The starting design was a 65-residue, three-helix minibinder against NADH dehydrogenase from Thermus thermophilus. It rested on the target mainly through its second helix and C-terminal tail.

Starting binder: MTKKEALEKLEELAIEHAYAAMMSDEKEREKKYKEMVKLMKEMKKNFGDEILKEVEEIIEKYLEF

Target, possibly a single domain of the protein: MEATLPVLDAKTAALKRRSIRRYRKDPVPEGLLREILEAALRAPSAWNLQPWRIVVVRDPATKRALREAAFGQAHVEEAPVVLVLYADLEDALAHLDEVIHPGVQGERREAQKQAIQRAFAAMGQEARKAWASGQSYILLGYLLLLLEAYGLGSVPMLGFDPERVRAILGLPSHAAIPALVALGYPAEEGYPSHRLPLERVVLWR

Structure prediction before any mutation:
Amino acid sequence: MEATLPVLDAKTAALKRRSIRRYRKDPVPEGLLREILEAALRAPSAWNLQPWRIVVVRDPATKRALREAAFGQAHVEEAPVVLVLYADLEDALAHLDEVIHPGVQGERREAQKQAIQRAFAAMGQEARKAWASGQSYILLGYLLLLLEAYGLGSVPMLGFDPERVRAILGLPSHAAIPALVALGYPAEEGYPSHRLPLERVVLWR
Amino acid sequence: MTKKEALEKLEELAIEHAYAAMMSDEKEREKKYKEMVKLMKEMKKNFGDEILKEVEEIIEKYLEF
């Protein structure tokens, strides 16, 4: 049965969110996760390229393999869901018509496609991966906030062997793999967050 | 290598691994991952299972958010 608790507003979710590494065994309903992911995919990206891709991992054997590729961290296997966030800029560049706004038409549309193609033509594979990873962190921000808003705890992780993750999931060699995200219903309060005061990071002009 | 020295080295490697991850330098990311695993195995052998909690804390502190 899917949870019917109220969805938190954005401010409440932002203030409440902590890294959660212990989870209840209750499964995360597919419908809830789909709703969260659909909302997260509204995240913006440069030129609307949306190079991010997500593998949703529920399979216990696959989570165990991912744990082994992530320093043996228990929460990778124990989480009901692990998301593998990867970025495929090559696929995005091959399908620009899918992402250019339909209001851009004719000569201007073709010029925009060519400008985007030229912008990346001089970049090596590593620079392309870094660029696409940067865009994917925008999506990650949306995702973390939405997970919290829907009552889920999560932790994003950088600590893994990318070649092993690629092999486990069959990901393309040209894809970047910014993060794993373990998630589930929280079974802990999480470590209290600490943030810089507003005046330290915001300048008023 | 003392326990303190090993923990400090592991912190350095974790920071370098995170840097490589953020820069999408996958060759360096994988290299640092493997160096960390090797050090973690040596630390468990030399300092026993009680070191594993401190190792986990380092990984969580520098490689998760």

All structures and effects on binding described here were computed, not measured.

Binder residues Tyr33, Met36, Val37, Met40, Ile59 and Leu63 surrounded target Phe71. The tail formed backbone hydrogen bonds with target Pro156 and Leu158. Salt bridges joined binder Glu26 to target Lys129 and Arg166, and binder Glu60 and Glu64 to target Arg21. Each variant was built on the current lead, initially this design.

## Variant 1: p.Glu26Trp

In the second helix, p.Glu26Trp was predicted to be strongly deleterious. Tryptophan lay against target Lys129, Ala176 and Ile177, but gave up the salt bridges to Lys129 and Arg166 and the contact with Pro162. The new packing probably could not replace charge pairing at this basic patch.

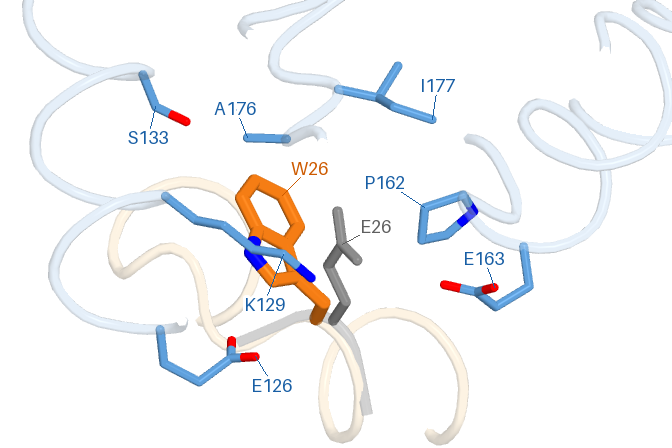
p.Glu26Trp, with the old side chain gray, the new one orange, and target residues including Lys129, Pro162, Ala176 and Ile177 blue. Throughout, dashed lines are the polar contacts of just the one model drawn; the text counts only contacts that most of the models share.

## Variant 2: p.Met22Ile + p.Leu63Asn

The prediction for p.Met22Ile + p.Leu63Asn was neutral, and the lead was unchanged. Binder Ile22 settled against target Leu158, which methionine had only grazed. Binder Asn63 lost leucine's packing against target Phe71 and Gly159, but kept the backbone bond to Leu158 and added one to Gly159. Gains and losses may have cancelled.

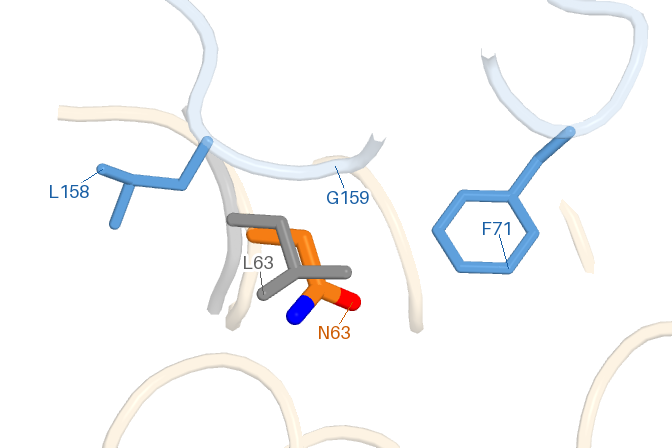
p.Leu63Asn beside target Phe71, Leu158 and Gly159.

## Variant 3: p.Tyr33Trp

Enlarging the ring with p.Tyr33Trp was predicted to be neutral and was not adopted. Tryptophan preserved the packing against target Ala69, Phe71, Phe160 and Asp161 and reached Arg164. It still hydrogen-bonded to the target backbone at Ala69, though no longer at Glu68 or Phe71. The site apparently had room for a larger aromatic group.

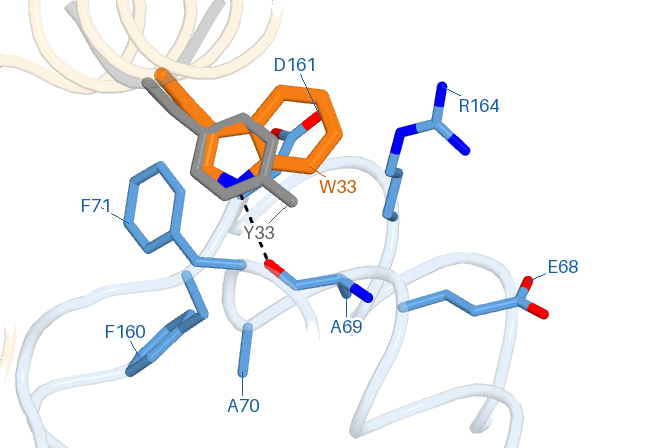
p.Tyr33Trp among target Ala69, Phe71, Phe160 and Arg164.

## Variant 4: p.Met23Leu + p.Ser24Arg

Together, p.Met23Leu + p.Ser24Arg were predicted to be strongly deleterious. Binder Leu23 lost methionine's marginal contact with target Ala130. In the adjoining loop, binder Arg24 retained contact with target Ala130 and a hydrogen bond to Ser133, but left Lys129. Arginine may have been too bulky here, although neither substitution was tested alone.

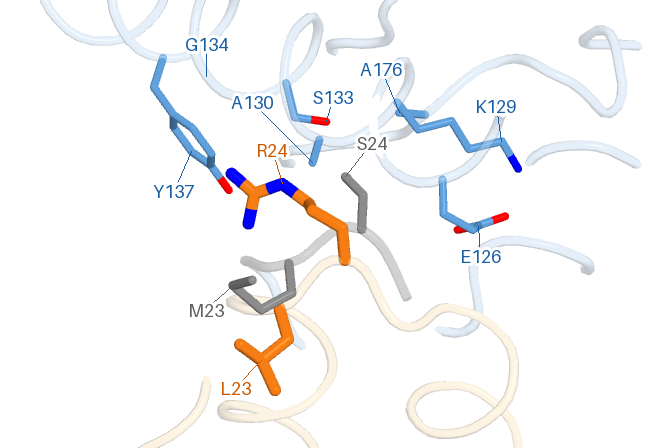
p.Met23Leu + p.Ser24Arg near target Lys129, Ala130 and Ser133.

## Variant 5: p.Met36Leu

The second-helix substitution p.Met36Leu was predicted to be deleterious. Both side chains touched target Phe71, so the contacts offered no clear explanation. Flexible methionine may fit the ring better than branched leucine.

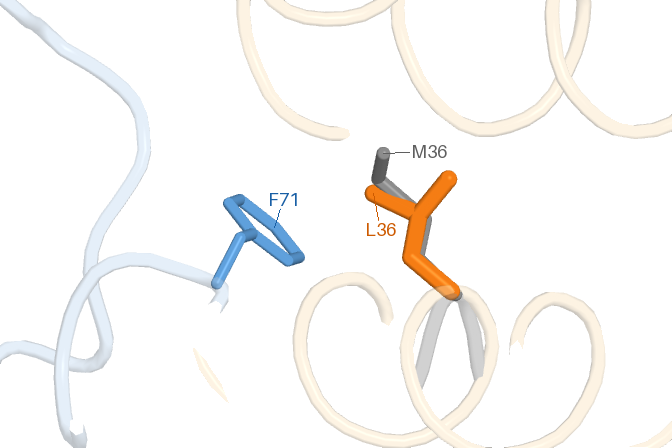
p.Met36Leu beside target Phe71.

## Variant 6: p.Phe65Leu

At the C-terminus, p.Phe65Leu was predicted to be neutral, leaving the lead in place. Leucine kept the packing against target Pro156 and Leu158 and the backbone bond to Pro156, while trading Leu140 for Tyr137. An aliphatic side chain seemed sufficient for this hydrophobic patch.

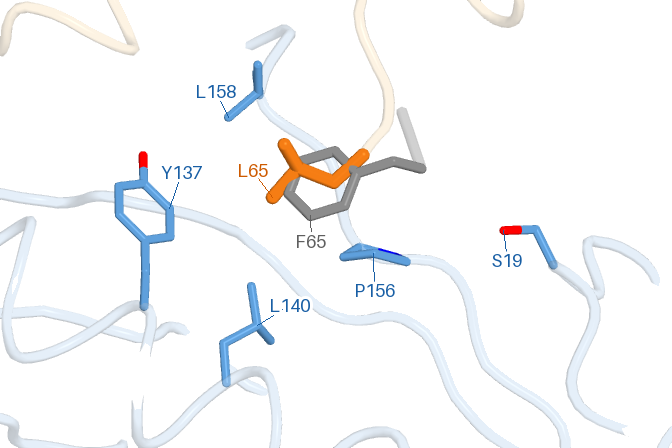
p.Phe65Leu among target Tyr137, Leu140, Pro156 and Leu158.

## Variant 7: p.Ser24Lys + p.Arg29Ser

A deleterious effect was predicted for p.Ser24Lys + p.Arg29Ser. Binder Lys24 still touched target Ala130 but lost Lys129 and the hydrogen bond to Ser133. Binder Ser29 lost arginine's bonds to the target backbone at Leu158 and Ile177, and scarcely reached Phe160 and Pro162. Either set of losses could have been responsible.

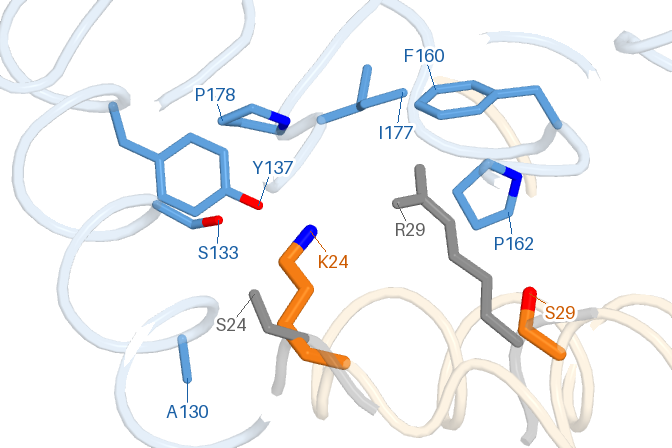
p.Ser24Lys + p.Arg29Ser with target Ala130, Ser133, Phe160, Pro162 and Ile177.

## Variant 8: p.Met40Leu

Further along the second helix, p.Met40Leu was predicted to be deleterious. Methionine had rested against target Phe71, whereas leucine only brushed it. Binder Tyr33 also lost its bonds to the target backbone at Ala69 and Phe71. Methionine's longer reach probably helped seat this loop.

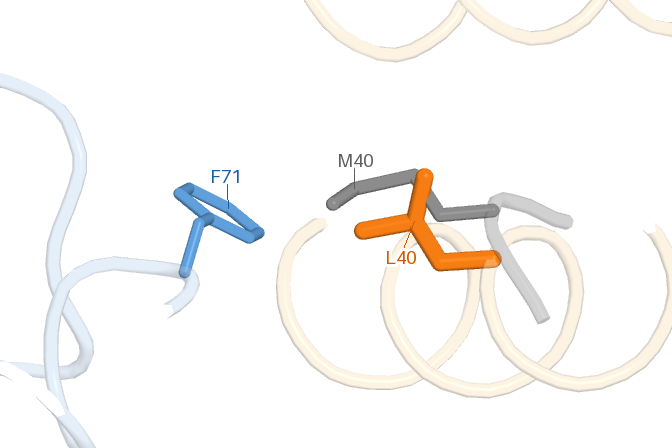
p.Met40Leu near target Phe71.

## Variant 9: p.Tyr33Phe

Removing a hydroxyl through p.Tyr33Phe was predicted to be deleterious. The ring kept its packing partners but could not hydrogen-bond to the target backbone at Glu68, Ala69 and Phe71. Binder Ser24 also lost contact with target Lys129 and Ser133, so the cost may not have been purely local.

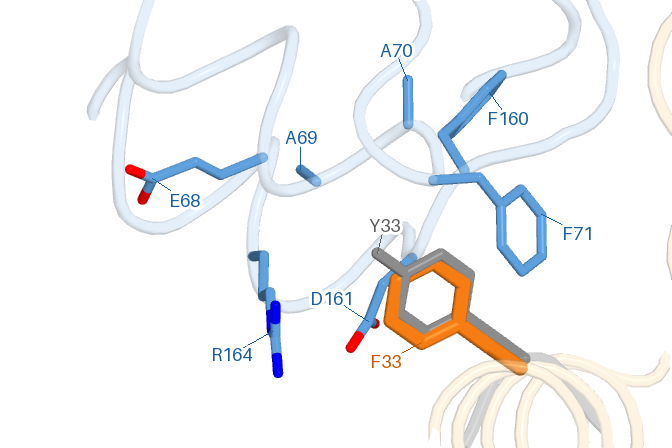
p.Tyr33Phe beside target Glu68, Ala69, Phe71 and Phe160.

## Variant 10: p.Glu56Arg

The third-helix charge reversal p.Glu56Arg was predicted to be slightly beneficial, and this variant became the current lead. Both side chains merely skimmed target Gln73, so direct contacts did not explain the gain.

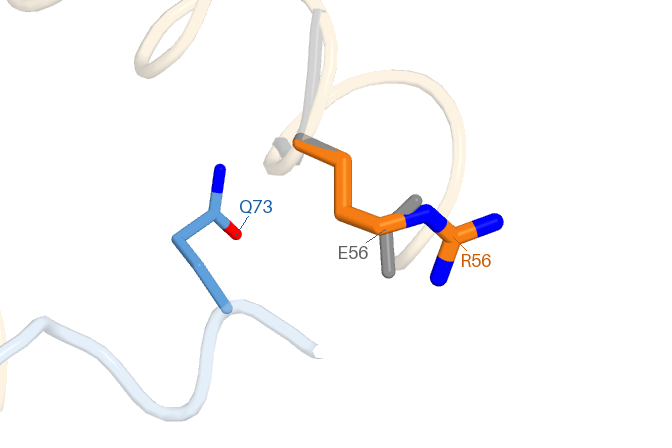
p.Glu56Arg near target Gln73.

## Variant 11: p.Tyr33Phe

On the lead carrying Arg56, p.Tyr33Phe was predicted to be neutral and was not kept. The hydroxyl's bonds disappeared again, while the ring stayed against target Ala69, Phe71, Phe160 and Asp161. This suggested that the hydroxyl was not consistently needed, though the contacts did not reveal why the backgrounds differed.

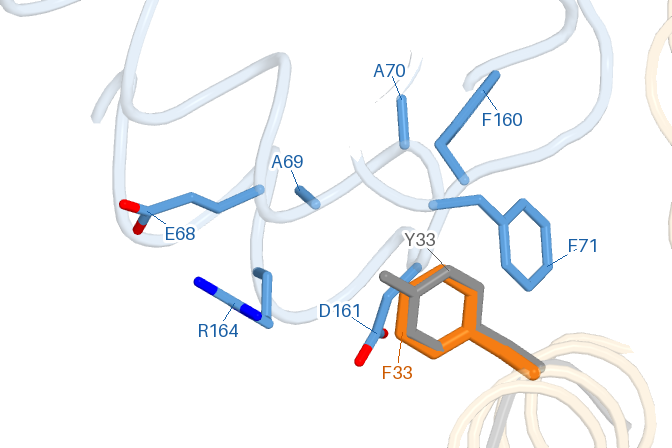
p.Tyr33Phe with target Ala69, Ala70, Phe71 and Asp161.

## Variant 12: p.Ile59Phe + p.Glu64Gln

Combining p.Ile59Phe + p.Glu64Gln was predicted to be deleterious. Binder Phe59 touched target Phe71 and Gln73, as isoleucine had. Binder Gln64 replaced the salt bridge to target Arg21 with a hydrogen bond and lost the bond to His75. The missing charge was a plausible cause, but the larger ring could also have contributed.

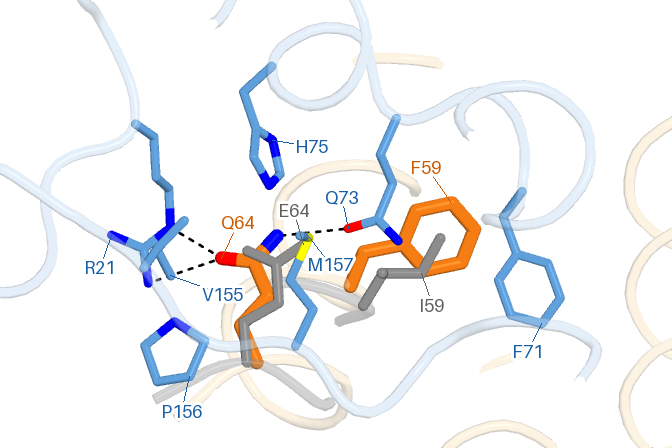
p.Ile59Phe + p.Glu64Gln among target Arg21, Phe71, Gln73 and His75.

## Variant 13: p.Arg29Gln + p.Phe65Leu

The pair p.Arg29Gln + p.Phe65Leu was predicted to be slightly beneficial, and both joined Arg56 in the current lead. Binder Gln29 bonded to the target backbone at Phe160 instead of Leu158 and Ile177, and stayed against Pro162. Binder Leu65 again exchanged target Leu140 for Tyr137. Its earlier neutral result hinted that glutamine helped, but that test used a different lead, and glutamine was never tried alone.

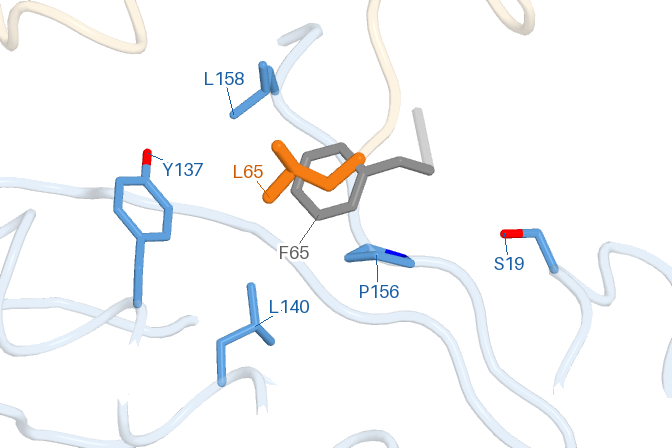
p.Phe65Leu beside target Tyr137, Leu140, Pro156 and Leu158.

## Variant 14: p.Leu63Gln

In the tail, p.Leu63Gln was predicted to be deleterious. Backbone bonds to target Leu158 and Gly159 survived, but contact with Phe71 did not. Reduced hydrophobic cover of that ring may explain the result. Asparagine had lost the same contact in a neutral variant, where p.Met22Ile or the added backbone bond might have compensated.

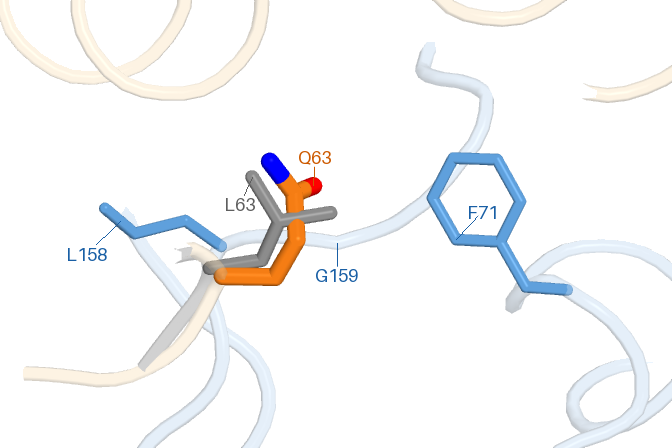
p.Leu63Gln with target Phe71, Leu158 and Gly159.

## Variant 15: p.Glu30Ser

In the second helix, p.Glu30Ser was predicted to be beneficial and was carried into the current lead. Glutamate had placed a negative charge near target Asp161, whereas serine hydrogen-bonded to both Asp161 and Glu163. Binder Lys34 also gained a salt bridge to target Glu163. A small, uncharged donor probably relieved repulsion at this acidic patch.

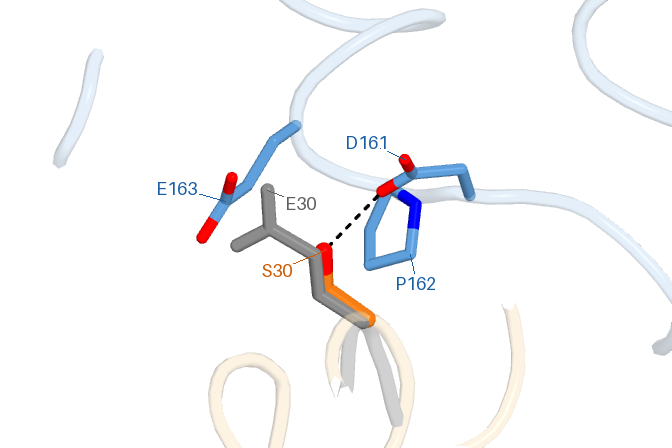
p.Glu30Ser beside target Asp161, Pro162 and Glu163.

## Variant 16: p.Ala18Trp + p.Ala21Phe

The first-helix substitutions p.Ala18Trp + p.Ala21Phe were predicted to be strongly deleterious. Binder Trp18 hardly touched target Leu158, while binder Phe21 kept alanine's contact with that residue and added target Pro178. Hydrogen bonds from binder Ser24 to target Ser133 and from binder Gln29 to target Leu158, both present in the lead, were lost. The combined bulk may have displaced neighbouring parts of the interface.

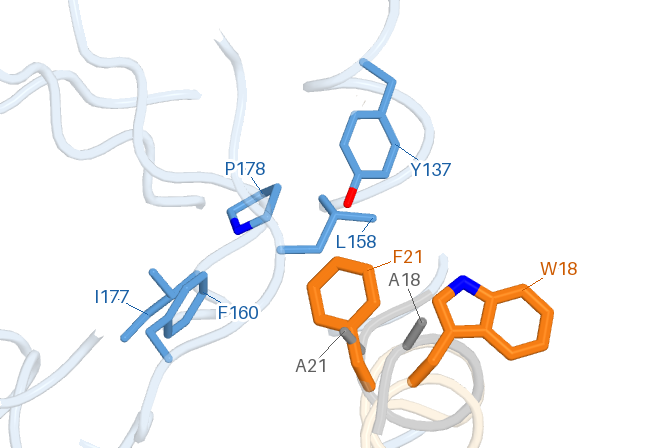
p.Ala18Trp + p.Ala21Phe near target Tyr137, Leu158 and Pro178.

## Variant 17: p.Tyr33Phe

With Ser30 in the lead, p.Tyr33Phe was predicted to be neutral, and tyrosine was retained. Phenylalanine lost the bonds to the target backbone but kept every packing partner and added target Arg164. Ring packing appeared sufficient in this background.

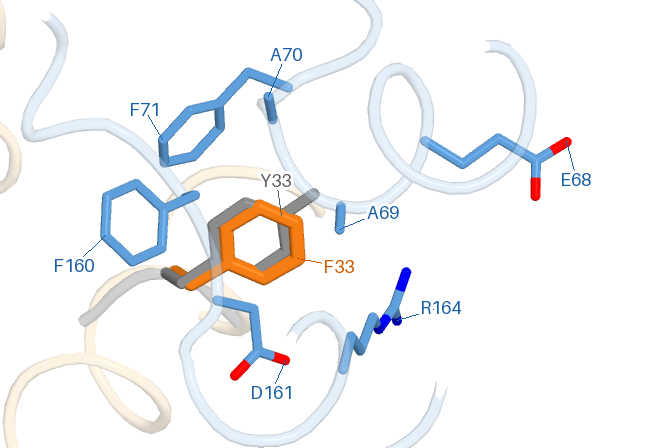
p.Tyr33Phe among target Ala69, Phe71, Phe160 and Arg164.

## The final design

The best design carried p.Arg29Gln + p.Glu30Ser + p.Glu56Arg + p.Phe65Leu. Together these were predicted to be strongly beneficial relative to the start, and the interface was modelled with confidence.

Final binder: MTKKEALEKLEELAIEHAYAAMMSDEKEQSKKYKEMVKLMKEMKKNFGDEILKEVREIIEKYLEL

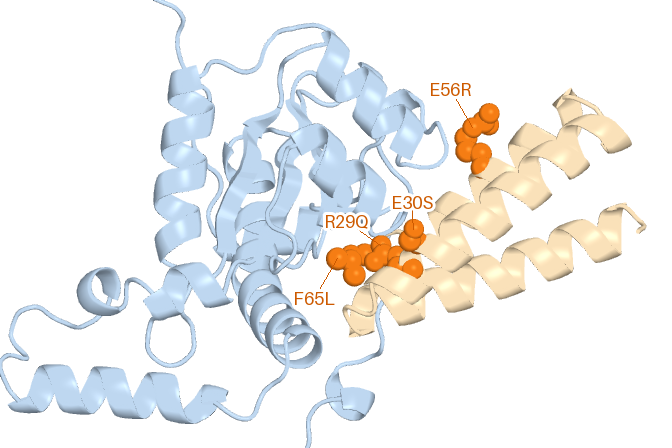
The final complex, with the target pale blue, the binder pale orange, and the side chains from p.Arg29Gln + p.Glu30Ser + p.Glu56Arg + p.Phe65Leu as orange spheres.

## What the target wants

The predictions favored a hydrophobic enclosure for target Phe71, built from binder Met36, Val37, Met40, Ile59, Leu63 and an aromatic residue at position 33. Tyrosine was a dependable choice there: tryptophan matched it in its only test, and phenylalanine in two of three backgrounds. The tail paired with the target backbone around Pro156 to Gly159, and binder position 65 accepted leucine or phenylalanine.

Around this core, the predictions favored complementary polar groups. These were binder Glu26 facing target Lys129 and Arg166, serine at binder position 30 facing target Asp161 and Glu163, and probably an acid at binder position 64 facing target Arg21. Paired substitutions tentatively supported a small residue at binder position 24 and, at 29, a donor long enough to reach the target backbone.

On the binder, the predictions argued against leucine at 36 or 40, glutamine at 63, tryptophan at 26, negative charge at 30, and large aromatics at 18 and 21 together.